At the centre of this site, one phenylalanine of the target meets a cluster of hydrophobic side chains from the binder. The target is YcfA, a predicted RNA-binding protein with a dsRBD-like fold, from the HicA-like mRNA interferase family. The binder is a nanobody, numbered sequentially along its chain. Every structure and every effect described here is computed, and no experiment has confirmed any of them.

Target sequence: MSPRQFPVCSGTDVVRALEKCGFEVVATRGSHCKLRQFAEDETRTVIVPLHDTLAVGTLASIVRQAGRTSERLRDLL
Starting nanobody: QVQLQESGGGLVQAGDSLRLSCAASGRTIDDLFVGWFRQAPGKEREFVAASGLYGSYADSVKGRFTISRNNAKNTVYLQMNSLKPEDTAVYYCVAIELDDDTPRTVPLKDLYWGQGTQVTVSS

That phenylalanine is the target's F38, on a β-strand. The binder's F33 (CDR1), F37 and F47 (framework), A50 (CDR2), and V94 and L111 (CDR3) all pack against it. Around this greasy centre the target is strongly charged: E19 and E24 lie near CDR2, R29 and R36 near the middle of CDR3, and the acidic loop E40-D41-E42 near the end of CDR3. The binder's R104 and V106 also pair backbone to backbone with the target's T45 and T43.

Each step below tests one mutation on the parent, the best design so far. A mutation is carried forward only if it is predicted to bind better than the parent.

The first step is I96S, in CDR3, where the isoleucine packs on the target's R36. The mutant is predicted to bind far worse, and the model finds no reliable placement for it. Serine is smaller and more polar, so it probably cannot replace the isoleucine's packing.

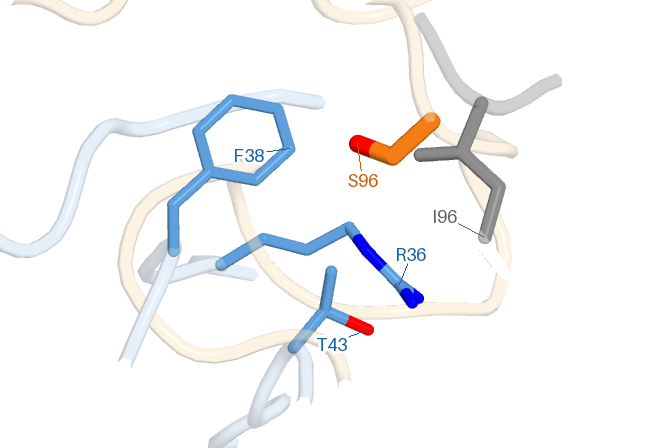
I96S laid onto the earlier design's pose, with the old side chain gray, the new one orange and the target's R36, F38 and T43 blue. The close-ups each come from a single predicted structure, whose polar contacts are dashed; only those that persist from model to model count as bonds in the text.

The next step puts a long, charged side chain at the same place: I96R. The modelled interaction stays about as strong as before. R96 packs on R36 and T43 and hydrogen-bonds to T43 and T45, but it also brings its positive charge close to that of R36. The gains and the repulsion may roughly cancel.

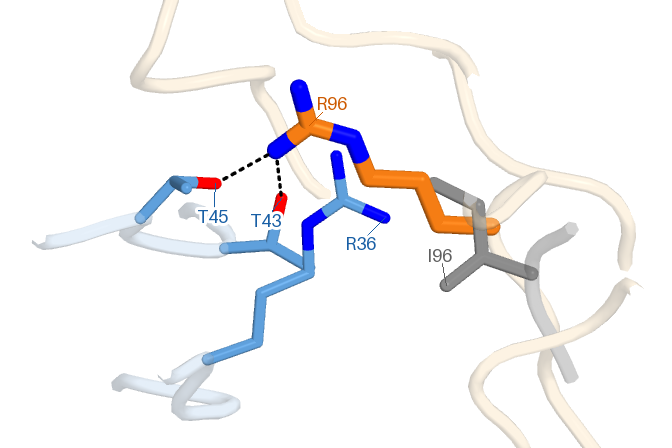
I96R, with the target's R36, T43 and T45.

P107F changes a CDR3 proline that only grazes the target's D41 and E42. It is expected to hurt. No dependable pose emerges, so contacts cannot explain the loss, though the bulk of phenylalanine may be hard to fit here.

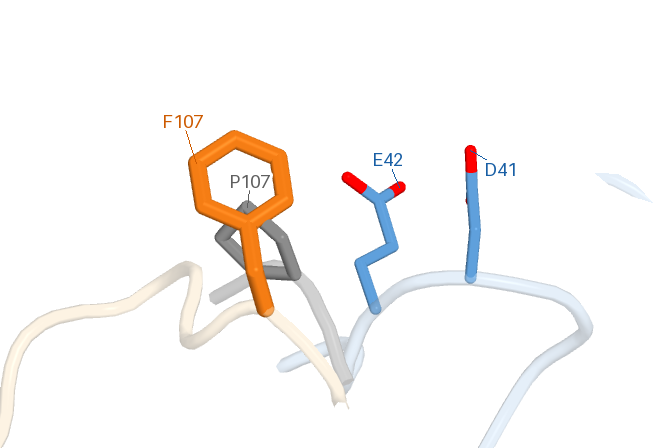
P107F, with the target's D41 and E42.

At G52E, in CDR2, the parent's glycine has only slight contact with the target's E24 and V25. The mutant is predicted to bind far worse, again without a trustworthy pose. A likely reason is charge: glutamate adds a negative group beside the target's own E24.

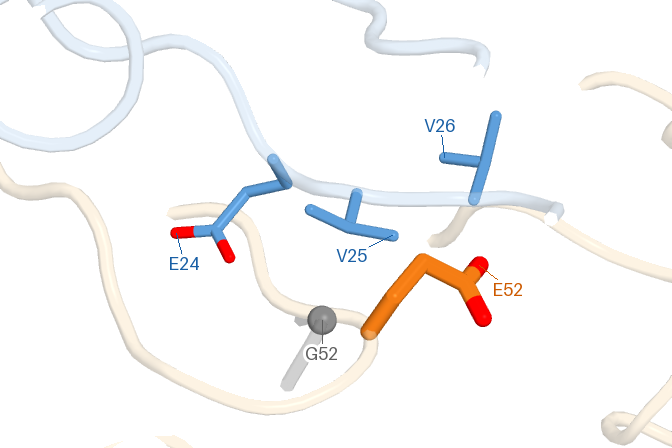
G52E laid onto the earlier design's pose, with the target's E24, V25 and V26.

R104K keeps the positive charge in CDR3. The parent's arginine packs on T45 and I47, hydrogen-bonds to Q65 through its side chain, and pairs with T45 through its backbone. The change makes next to no predicted difference. K104 keeps the backbone pairing and the packing on T45 but loses I47 and Q65, which suggests that those two contacts add little.

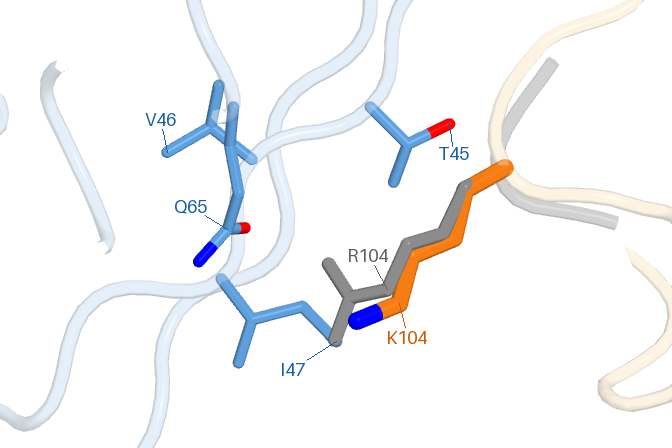
R104K, with the target's T45, V46, I47 and Q65.

G52N returns to the CDR2 glycine, this time with a neutral polar side chain. The prediction is again level with the parent. N52 hydrogen-bonds to the backbone of E19 and F23 and packs on G22 and E24. Meanwhile the backbone hydrogen bonds from the binder's G55 and S56 to E24 disappear, so the new contacts may only pay for lost ones.

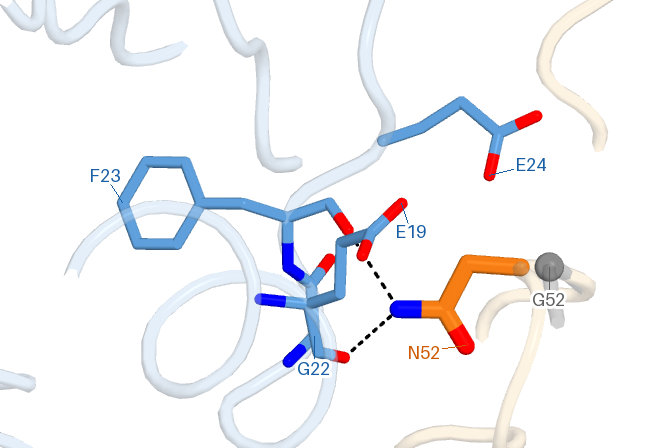
G52N, with the old binder laid onto the new pose and the target's E19, G22, F23 and E24.

L98M swaps one hydrophobic CDR3 side chain for another, where leucine packs on the target's V26. The modelled interaction hardly changes. M98 still packs on V26, in keeping with two side chains of similar size and polarity.

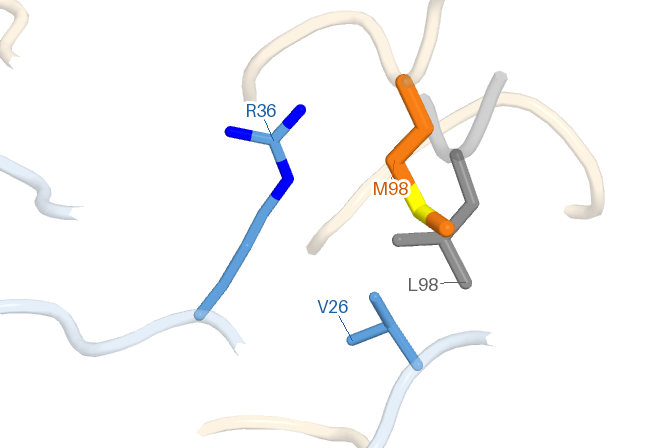
L98M, with the target's V26 and R36.

G52I tries a bulky hydrophobic group at the glycine beside E24 and V25. It is predicted to bind worse, and the model settles on no convincing pose. Unlike asparagine, isoleucine has no polar group to offer this polar surface, which may be why it fares less well.

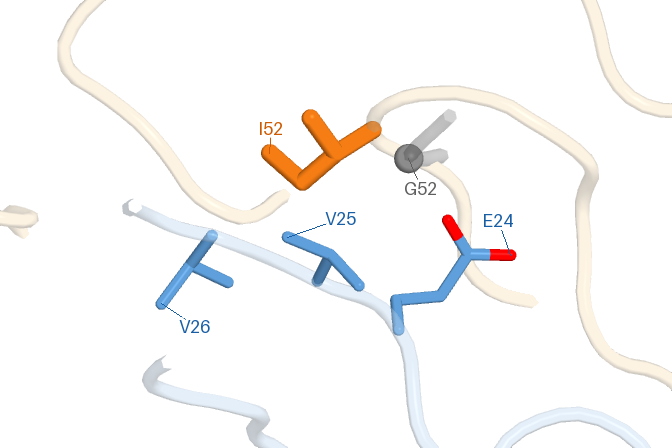
G52I, with the target's E24, V25 and V26.

L108S concerns the CDR3 leucine that packs on the acidic loop, E40, D41 and E42, and pairs with D41 through its backbone. The mutant is predicted to bind better, and S108 joins the parent. Its side chain hydrogen-bonds to the backbone of all three loop residues, while the backbone pairing with D41 remains. A small polar side chain probably suits this loop better than a greasy one, even though V106 and L111 each lose a contact with T43.

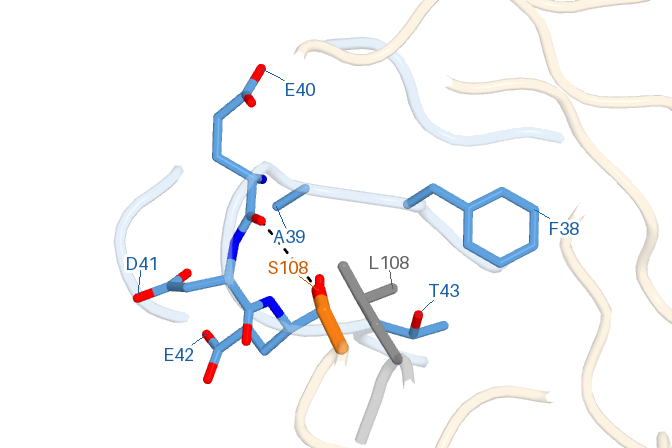
L108S, with the target's F38, A39, E40, D41, E42 and T43.

S56T makes a small change in CDR2, where serine packs on the target's E24 and hydrogen-bonds to it through its backbone. No real change in binding is predicted. T56 packs on G22 and E24 but loses the backbone hydrogen bond; the extra packing may offset it.

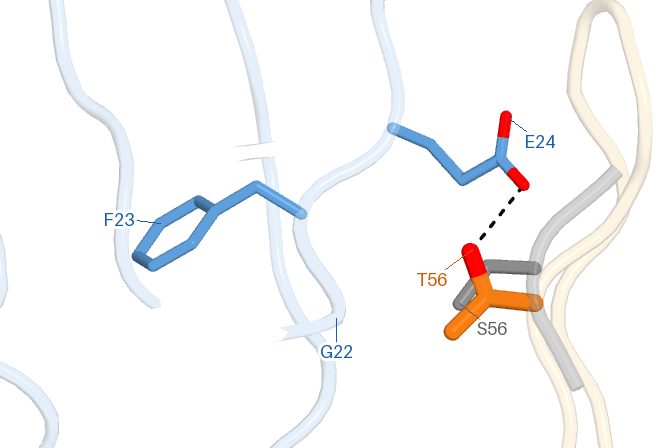
S56T, with the target's G22, F23 and E24.

F33L replaces the CDR1 phenylalanine, which spans E24, V26, R36, Q37 and F38 of the target. The modelled interaction gets weaker. L33 reaches only E24 and F38, and the backbone hydrogen bonds from the binder's Y54 and G55 to E24 are lost. Leucine is hydrophobic but smaller and not aromatic, so it probably covers too little of the surface.

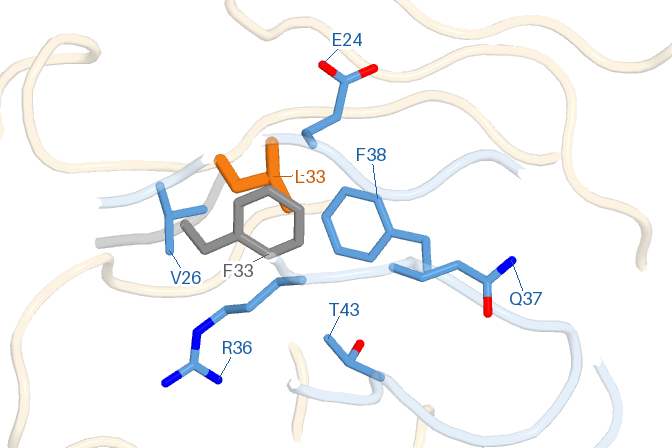
F33L, with the target's E24, V26, R36, Q37, F38 and T43.

L111E places a charge in CDR3 where leucine packs on F38. This is expected to hurt badly, and the mutant has no pose worth trusting. Glutamate's charge is probably poorly tolerated against the phenylalanine and its hydrophobic neighbours.

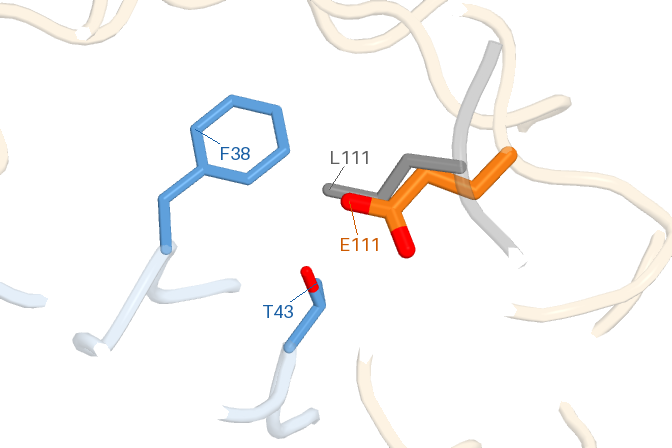
L111E laid onto the earlier design's pose, with the target's F38 and T43.

I96L rearranges the same atoms into a differently branched side chain. In the present parent, I96 makes only marginal contact with R36. The mutant is predicted to bind better, so L96 is carried forward alongside S108. It packs on both R36 and T43, and R104 regains its packing on I47. The wider hydrophobic contact is the likely benefit.

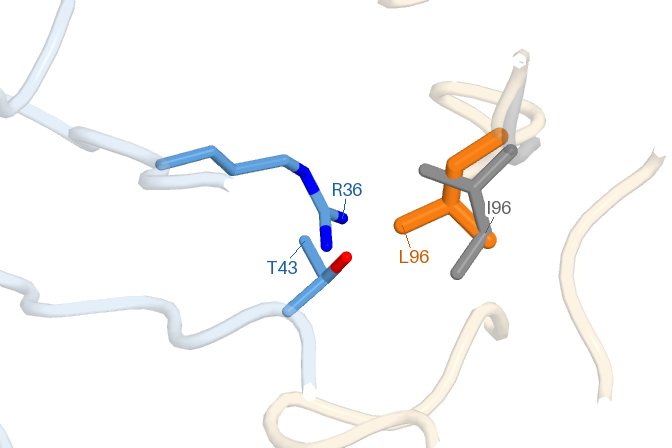
I96L, with the target's R36 and T43.

L98N gives the residue facing the target's V26 a polar side chain. It is predicted to bind worse. N98 hydrogen-bonds to R36, and its backbone to K34, but the packing on V26 is gone. Nearby, D100 gives up its salt bridge with R29 while D101 forms one with K34. The new polar contacts do not seem to repay the lost hydrophobic one and the disturbance around it.

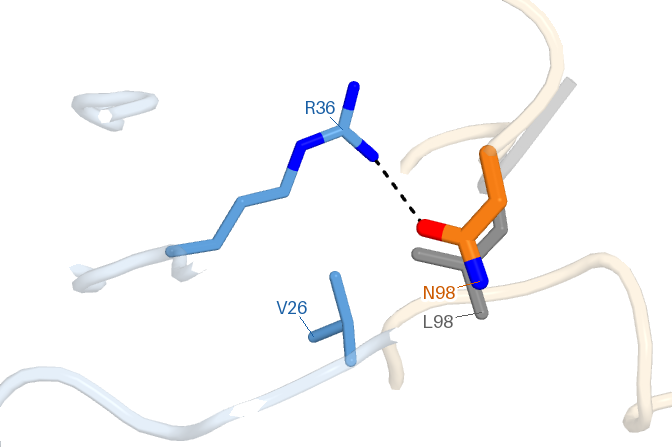
L98N, with the target's V26 and R36.

L53R adds a positive charge in CDR2. The leucine there touches the target only through a backbone hydrogen bond to E24. The modelled interaction gets stronger, and R53 enters the parent with S108 and L96. The backbone bond stays, and the new side chain forms a salt bridge with E19, so opposite charges plausibly account for the gain. S56 and T102 also pick up hydrogen bonds, to the backbone of G22 and to R36.

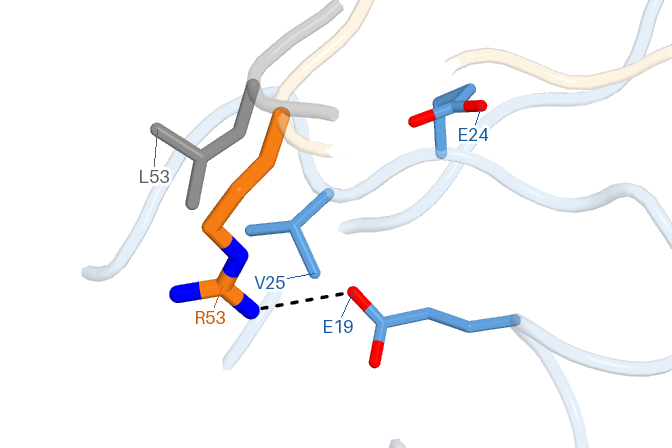
L53R, with the target's E19, E24 and V25.

F33N tests a polar side chain at the CDR1 phenylalanine, which now also packs on T43. The mutant is predicted to bind far worse. N33 hydrogen-bonds to E24 and still packs on F38, but contact with V26, R36, Q37 and T43 is lost, and F37 lets go of F38. One hydrogen bond is probably poor payment for so much lost aromatic surface.

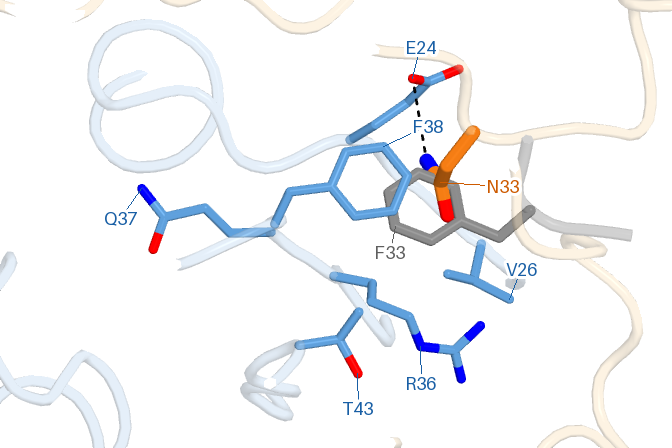
F33N, with the target's E24, V26, R36, Q37, F38 and T43.

P103Y replaces a CDR3 proline whose backbone hydrogen-bonds to R36. The prediction is for worse binding. Y103 packs on T45, but its own bond to R36 goes, as do T102's bond to R36, D100's salt bridge with R29 and R104's backbone pairing with T45. The larger side chain may shift the loop out of register with the target.

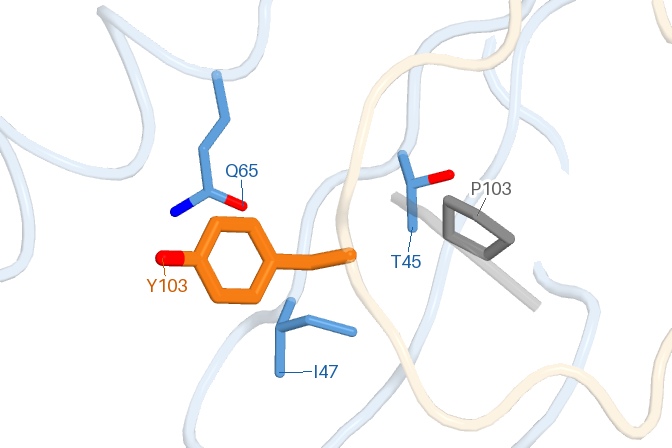
P103Y, with the old binder laid onto the new pose and the target's T45, I47 and Q65.

L96I puts isoleucine back where leucine packs on R36 and T43. The mutant is predicted to bind worse. I96 only brushes R36 and no longer packs on T43, so the reach of leucine again appears to matter.

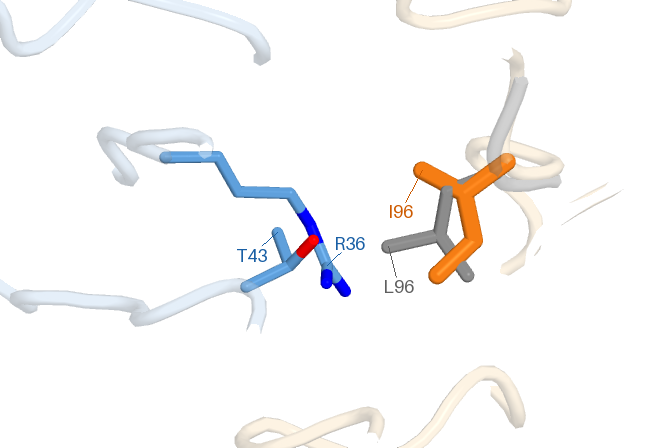
L96I, with the target's R36 and T43.

The best design is therefore the parent carrying L108S, I96L and L53R. It is predicted to bind far better than the starting nanobody, although confidence in its modelled interface is only moderate.

Final nanobody: QVQLQESGGGLVQAGDSLRLSCAASGRTIDDLFVGWFRQAPGKEREFVAASGRYGSYADSVKGRFTISRNNAKNTVYLQMNSLKPEDTAVYYCVALELDDDTPRTVPSKDLYWGQGTQVTVSS

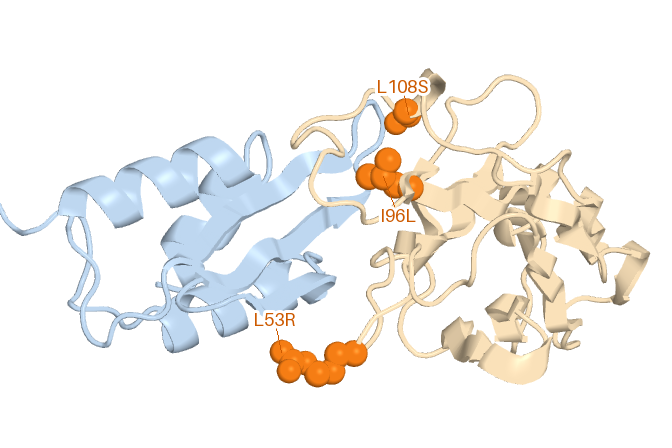
The whole final complex, target pale blue and binder pale orange, with the side chains that differ from the start as orange spheres.

What the predictions favor is a greasy centre with a polar, charge-matched rim. Around the target's F38, the binder wants a broad aromatic side chain at 33 and a hydrophobic one at 111; leucine or asparagine at 33 and glutamate at 111 all cost binding. Position 98 wants a hydrophobic side chain against V26, and leucine and methionine serve about equally. At 96, leucine is the best choice tried, covering R36 and T43; arginine merely matches isoleucine, and serine fails.

At the rim, the predictions favor arginine at 53 to meet E19, and a small polar side chain at 108 to hydrogen-bond with the acidic loop's backbone. Position 104 accepts either arginine or lysine, provided the backbone pairing with T45 survives. Position 56 tolerates serine or threonine. At 52, glycine or asparagine is acceptable, while a negative charge near E24 or a bulky hydrophobic group is best avoided. The prolines at 103 and 107 are better left alone on present evidence, though each was tested with only one large aromatic replacement, and the reason at 107 remains unclear.